A phenylalanine on a loop between two cysteines was the landmark of this site on the CHC2 zinc finger domain-containing protein from Negativicutes. The binder was a nanobody of 122 residues, numbered sequentially along its chain. Every structure and every conclusion about binding here came from computation, not measurement.

Target sequence: MRDPRMEAFVQQVRAGTDILAVVQSYVSLKRKGNRYWGCCPFHSEKTASFSVVPSEGFFYCFGCHAGGDAFKFLSLIEHITPFEAILRQAEQLGIERPARKRDAQVHI

Starting binder sequence: DVQLVESGGGSVQAGGSLRLSCAASGRTSSIDLMAWFRQAPGKEREFVVAISWSDGDSSYADSVKGRFTISVDNAKDTVYLQMNSLKPEDTAVYYCAAAAPVGGGGDFIEYWGLGTQVTVSS

Predicted complex (target, then binder):
């Protein structure tokens, strides 16, 4: 679970991921200063209680209390795990996953 | 380690005005968003308005837009809700809430006040 090469990979993918670009594929957003507001895609309200702060890399919705980074957003909207979201972003960014299974000797 | 205390609730006639205050204390520099919620008897708690703590941008529920105005005074760590043209359906306990990011992974923690009663009589 806690593998230094895997942690470095995740941080590389995170650094290359633009949360605004990710969210805007799913949600209509209006910019107000450093924050973008829109209607939350995870619950059925017409109130713009959902926001994204691109410079900080997070979203939050007061209406349904969902919040997190781009990977959390993808996990919720695509119904996948956060790790699967990281892998999809890594592929789009051209970042190679560590060769963990092949290089590791595991004696169970 | 953020505490929120609401004040300014009370009883008014329809068409009247009230101003609610929410004083924040503790690690208030960690706050990202402040919000007001309200809960009428027998109903679910509903979103009223949110405001960005640092820059004052806000988003209102349609039911209060044009009648309610939120503002923040960062020097006093206090959020205000000016409620004008009040209607009987605005009767509720009003709660102040704050959201603060924690850790590096995008997690948030919410802080809630105990609420203040607003009663609007016809």
């Amino acid at each position: 679970m806690r593998d230094p090469r895997m942690e470095a990979f995740v941080q590389q993918v995170r650094a290359g991921t633009d949360i605004l670009a990710v969210v805007q594929s799913y949600v209509s957003l209006k910019r107000k200063g450093n924050r973008y507001w829109g209607c939350c895609p995870f619950h059925s309200e017409k109130t713009a209680s959902f926001s994204v702060v691109p410079s900080e890399g997070f979203f939050y919705c007061f209406g349904c209390h969902a919040g997190g980074d781009a990977f959390k957003f993808l996990s919720l909207i695509e119904h996948i795990t956060p790790f699967e979201a990281i892998l999809r972003q890594a592929e789009q960014l051209g970042i190679e996953r560590p060769a963990r299974k092949r290089d590791a000797q595991v004696h169970i | 380690d953020v505490q929120l205390v609401e004040s300014g609730g009370g009883s008014v006639q329809a068409g009247g005005s009230l101003r609610l205050s929410c004083a924040a204390s503790g690690r208030t520099s960690s706050i990202d968003l402040m919000a007001w919620f309200r809960q009428a008897p027998g109903k679910e708690r509903e979103f009223v308005v949110a405001i960005s703590w640092s820059d004052g941008d806000s988003s209102y529920a349609d039911s209060v837009k044009g009648r309610f105005t939120i503002s923040v005074d960062n020097a006093k760590d206090t959020v205000y809700l000016q409620m004008n043209s009040l209607k009987p359906e605005d009767t509720a306990v009003y709660y102040c809430a704050a959201a603060a990011p924690v850790g590096g992974g995008g997690d948030f923690i919410e802080y809630w006040g105990l609420g203040t009663q607003v009663t609007v009589s016809s």

That phenylalanine, the target's F62, lay beside strands carrying R35, W37, F58 and Y60. Each trial mutated the incumbent, the best design up to that point, and was compared with it.

## Trial 1: A99->F

The binder was changed by A99->F in CDR3, and what followed for predicted binding was a large impairment. The alanine had rested against the target's Y60 and F62, whereas the variant could not be placed reliably. A phenyl ring may have been too bulky between those aromatics in this design.

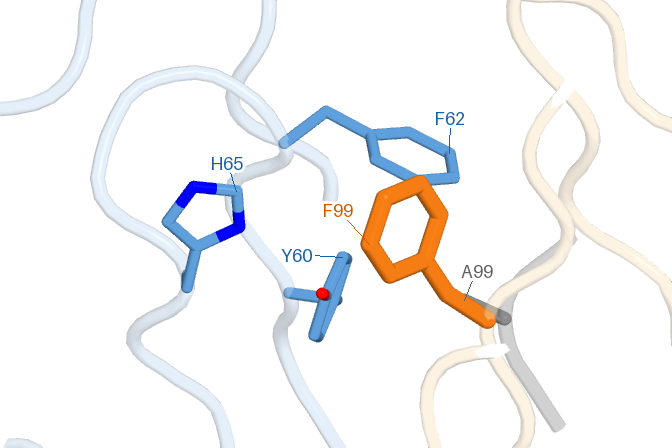
A99->F, laid onto the earlier design's pose near Y60, F62 and H65, with the old side chain gray, the new one orange and target residues blue. The close-ups each come from a single predicted structure, whose polar contacts are dashed; the text goes by what most predictions agree on, which may be fewer bonds.

## Trial 2: D32->E and A35->P

Introduced together into CDR1, D32->E and A35->P severely impaired modelled binding. D32 had formed a salt bridge with the target's R35 and touched F58, while A35 had met F62. No dependable pose emerged. Glutamate lengthens the acid and proline can distort a strand, but this trial could not separate their effects.

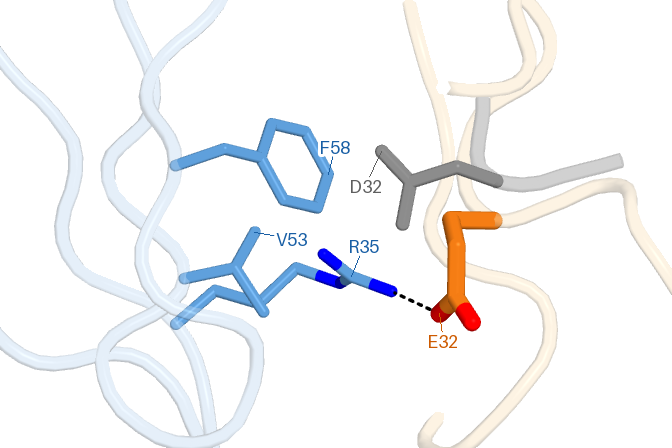
D32->E beside the target's R35, V53 and F58.

## Trial 3: F108->L

The model suggested that F108->L in CDR3 left affinity far lower than before. The ring had lain against the target's F58, Y60 and G67, and with leucine the binding position became uncertain. Leucine is also hydrophobic, so the loss hinted that this patch needed a broad, flat side chain.

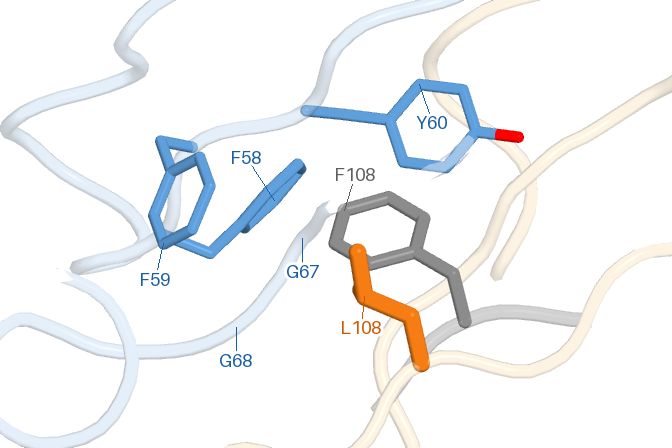
F108->L among the target's F58, F59, Y60, G67 and G68.

## Trial 4: E110->D

Per the model, binding after E110->D in CDR3 moved sharply downward. The glutamate had lain along the target's Y60 and H65 and hydrogen-bonded to both. The variant's placement was unreliable. Aspartate keeps the charge but is one carbon shorter, and probably lacked the reach for those bonds.

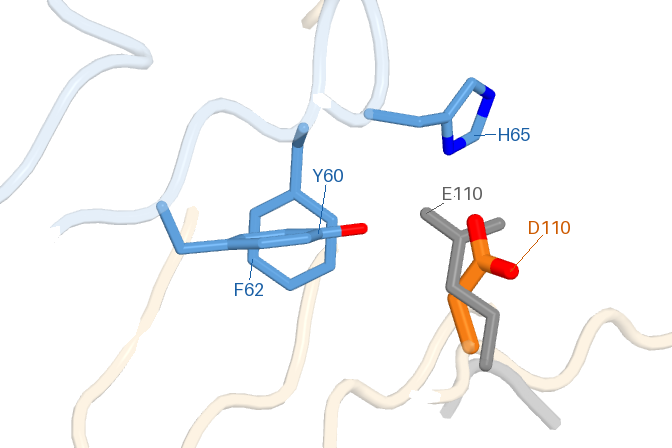
E110->D near the target's Y60, F62 and H65.

## Trial 5: L33->A

L33->A, placed in the incumbent's CDR1, shifted predicted binding unfavorably. Leucine had nestled among the target's R35, W37 and F62, and the alanine variant found no convincing pose. Trimming the side chain presumably removed nonpolar filling between them.

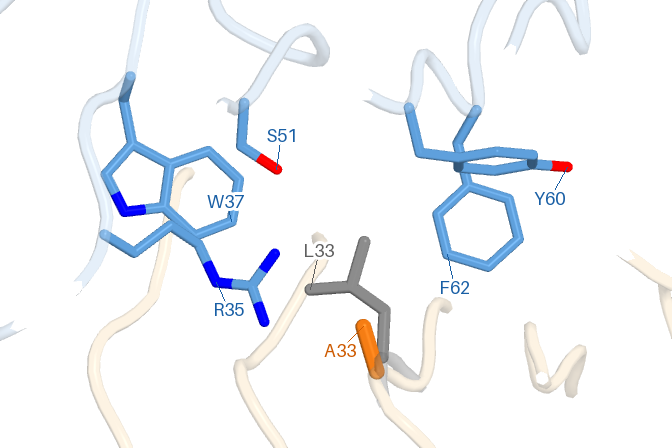
L33->A, laid onto the earlier design's pose, with the target's R35, W37, S51, Y60 and F62.

## Trial 6: P101->I and F108->Y

CDR3 was changed by P101->I and F108->Y, and the computed result was a large impairment. Both original residues had touched the target's F58, with F108 also covering Y60 and G67. The variant could not be positioned with confidence. Either the loss of proline's rigidity or the added hydroxyl could have been responsible.

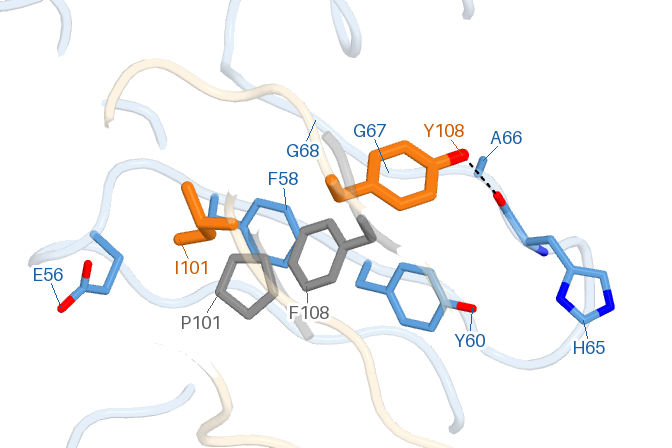
P101->I and F108->Y with the target's E56, F58, Y60, H65, A66, G67 and G68.

## Trial 7: G106->N

When introduced into CDR3, G106->N improved predicted binding. Glycine had made a backbone-to-backbone hydrogen bond with the target's G68, whereas asparagine only grazed G67, G68 and D69. These contacts did not explain the gain, though replacing glycine may have steadied a flexible loop. The variant became the incumbent.

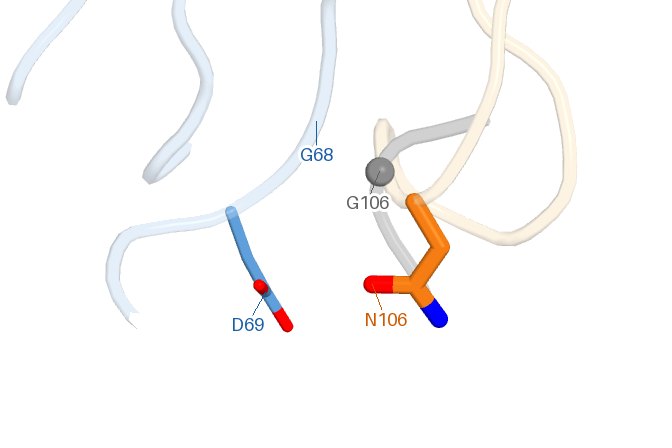
G106->N next to the target's G68 and D69.

## Trial 8: S54->R

The model suggested that S54->R in CDR2 left affinity higher than before. Neither serine nor arginine kept a lasting contact with the target. Elsewhere, the binder's D32 gained a backbone hydrogen bond to the target's R35, and the binder's S52 came against that same arginine, so the benefit may have been indirect. The mutation was carried forward.

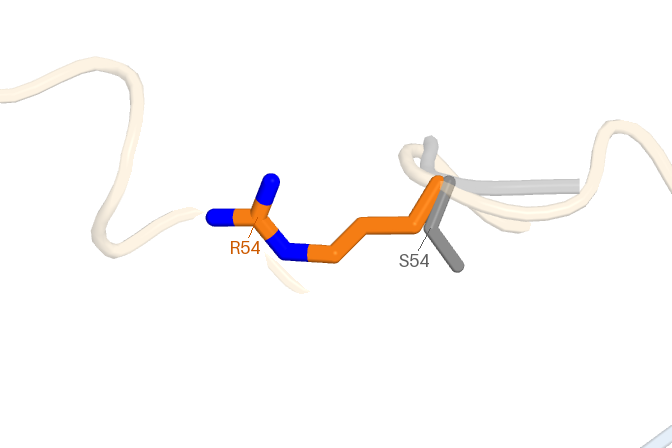
S54->R, with no target residue close enough to be drawn.

## Trial 9: D32->E

Per the model, binding after D32->E alone fell steeply. Glutamate kept the salt bridge to the target's R35 and the contact with F58, but not the backbone hydrogen bond. The binder's L33 lost the target's W37, while its A50 picked up F62. Charge alone seemed insufficient, and the longer acid may have displaced CDR1.

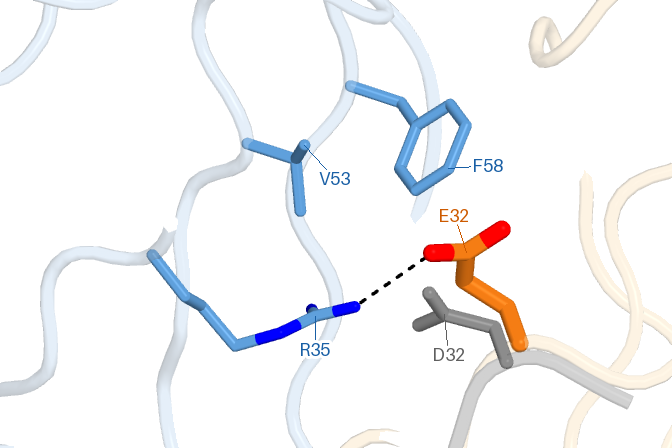
D32->E with the target's R35, V53 and F58.

## Trial 10: N106->K and I109->K

N106->K and I109->K, placed together in CDR3, shifted predicted binding favorably. Position 106 went from brushing the target's G67, G68 and D69 to sitting near R14, a like charge that would ordinarily repel it. Position 109 had no stable contact before or after. The contacts therefore offered no explanation, and neither lysine could be credited alone. Both entered the incumbent.

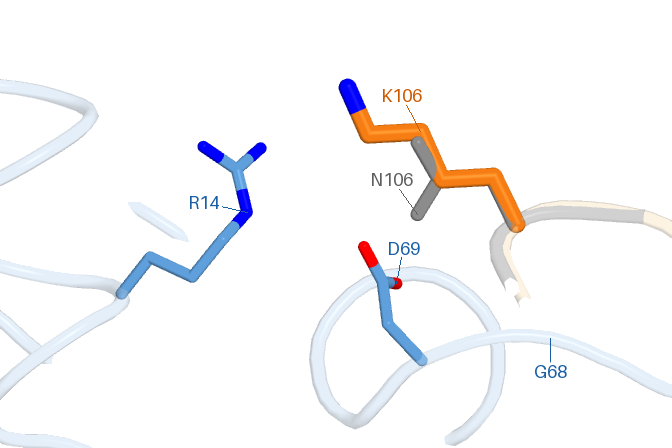
N106->K near the target's R14, G68 and D69.

## Trial 11: D32->E and G105->S

The binder was changed by D32->E in CDR1 and G105->S in CDR3, and predicted binding suffered greatly. Glutamate retained aspartate's contacts with the target's R35 and F58. G105 had only skimmed F58, G68 and D69, while serine leaned on F58 and made a backbone hydrogen bond with D69. The contacts did not account for the drop, but D32->E was the likelier cause, given trial 9.

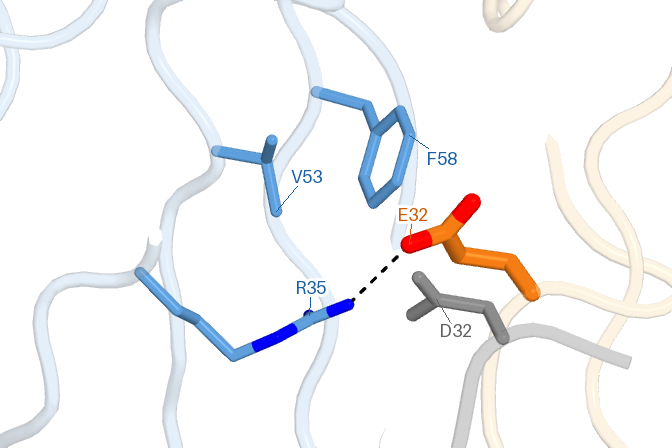
D32->E alongside the target's R35, V53 and F58.

## Trial 12: D57->S

When introduced into CDR2, D57->S had essentially no effect on modelled binding. Like aspartate, serine lay against the target's K32, and it added a hydrogen bond to W37. The binder's S52 also bonded to the target's R35, and its F108 reached F59. The acid appeared dispensable, but the extra contacts brought no clear gain, and D57 stayed.

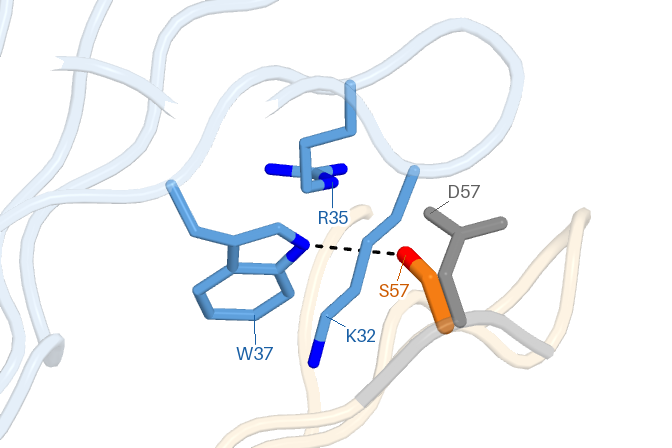
D57->S near the target's K32, R35 and W37.

## Trial 13: A99->H

The model suggested that A99->H in CDR3 left affinity about where it was. Histidine kept the target's Y60 and F62 and added F58, which the binder's F108 lost. The binder's D57, G105 and K106 gained contacts with W37, D69 and R14 respectively, so gains and losses may have cancelled. A ring could evidently fit here, unlike in trial 1, perhaps because histidine is smaller and more polar or because the incumbent had changed. A99 was retained.

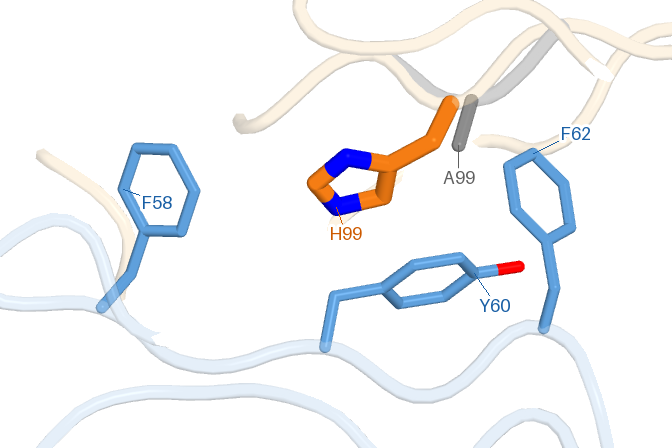
A99->H among the target's F58, Y60 and F62.

## Trial 14: P101->L

Per the model, binding after P101->L in CDR3 moved far downward. Proline had pressed against the target's F58, but leucine held no consistent contact despite its greater size. Together with trial 6, this suggested that proline's compact ring both met F58 and shaped the loop.

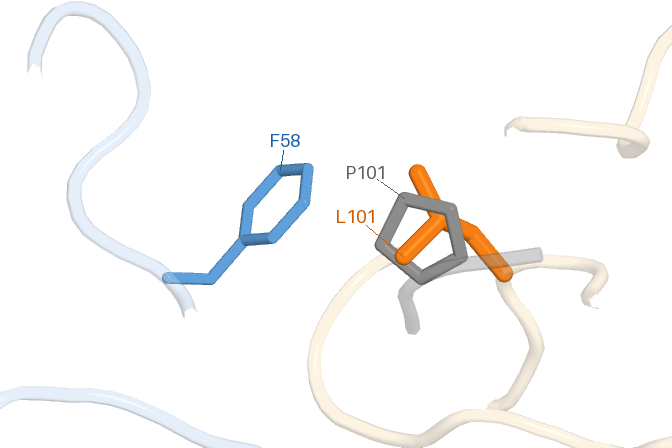
P101->L beside the target's F58.

## Trial 15: D32->K

D32->K, placed in CDR1, shifted predicted binding very unfavorably. The lysine still touched the target's F58, but its salt bridge was to E56 instead of R35. The binder's L33 lost W37 and its P101 lost F58. New contacts from the binder's D107 to the target's K72 (a salt bridge) and from F108 to G68 did not compensate. Reversing the charge beside R35 probably unseated the neighboring hydrophobic contacts.

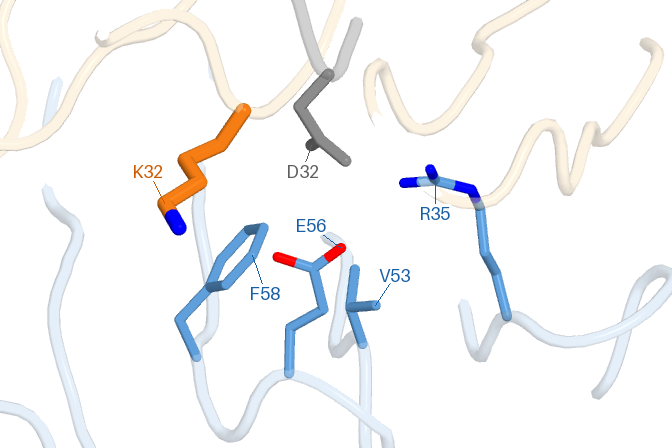
D32->K with the target's R35, V53, E56 and F58.

## Trial 16: D32->F and S59->R

The binder was changed by D32->F in CDR1 and S59->R in CDR2, and a large impairment was predicted. Phenylalanine lay against the target's V53, E56 and F58, with no salt bridge to R35. Arginine kept serine's contact with W37 but not its hydrogen bond to the A48 backbone. The binder's L33 and D57 lost the target's W37 and K32 respectively, while D107 and F108 gained the same contacts as in trial 15. Each mutation removed a polar anchor, so either could have contributed.

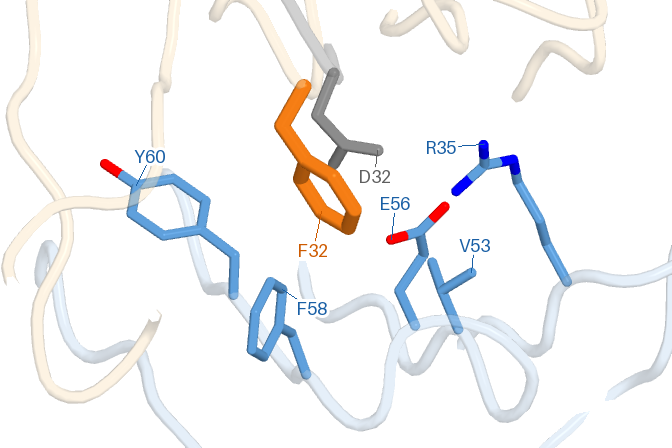
D32->F with the target's R35, V53, E56, F58 and Y60.

## Trial 17: S59->Y

When introduced into CDR2, S59->Y impaired computed binding. Tyrosine still touched the target's W37 but, like arginine, lacked the hydrogen bond to the A48 backbone. Serine's short reach apparently put its hydroxyl where the longer side chains could not offer a donor.

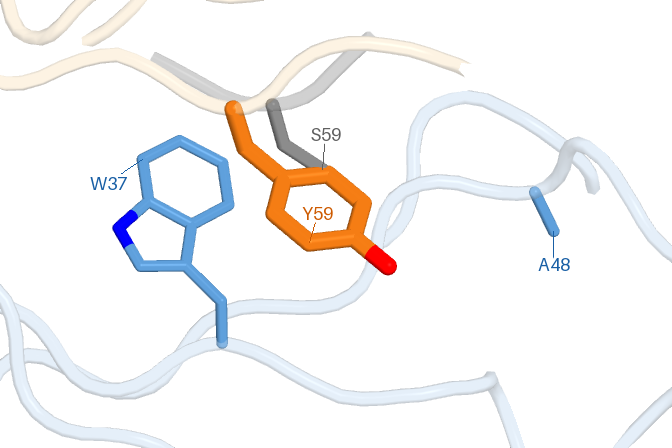
S59->Y beside the target's W37 and A48.

## The overall best design

The incumbent from trial 10 finished best, carrying S54->R, G106->K (by way of asparagine) and I109->K. It was predicted to bind far better than the starting design, with a confidently modelled interface.

Final binder sequence: DVQLVESGGGSVQAGGSLRLSCAASGRTSSIDLMAWFRQAPGKEREFVVAISWRDGDSSYADSVKGRFTISVDNAKDTVYLQMNSLKPEDTAVYYCAAAAPVGGGKDFKEYWGLGTQVTVSS

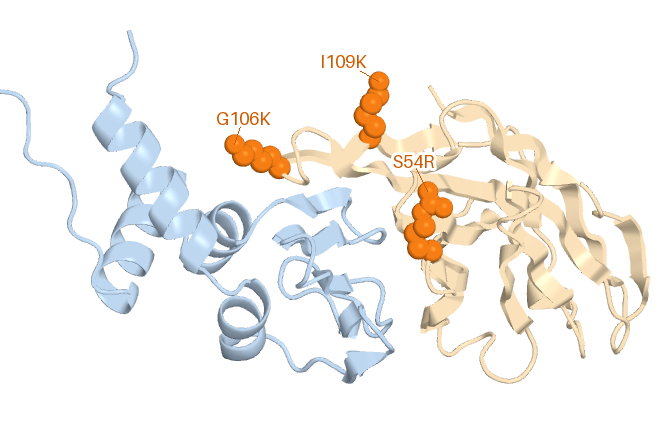
The whole final complex, with the target pale blue, the binder pale orange and the side chains that differ from the start as orange spheres.

## What the target wanted

The predictions favored close nonpolar cover for the target's aromatics. On the binder, that meant leucine at 33 against R35, W37, Y60 and F62, proline at 101 against F58, and phenylalanine at 108 across F58, Y60 and G67. Alanine sufficed at 99, where histidine was tolerated. The binder's A35 and F37 also met F62, though neither was tested alone.

The favored polar anchors had specific lengths: aspartate at 32 for the target's R35, serine at 59 for the A48 backbone, and glutamate at 110 for Y60 and H65. The predictions argued against lengthening or reversing the acid at 32, shortening 33 or 110, enlarging 59, and placing phenylalanine at 99 or leucine at 101 or 108. The modelled gains came at the margins, from polar or basic residues at 54, 106 and possibly 109, for reasons that their direct contacts left unexplained.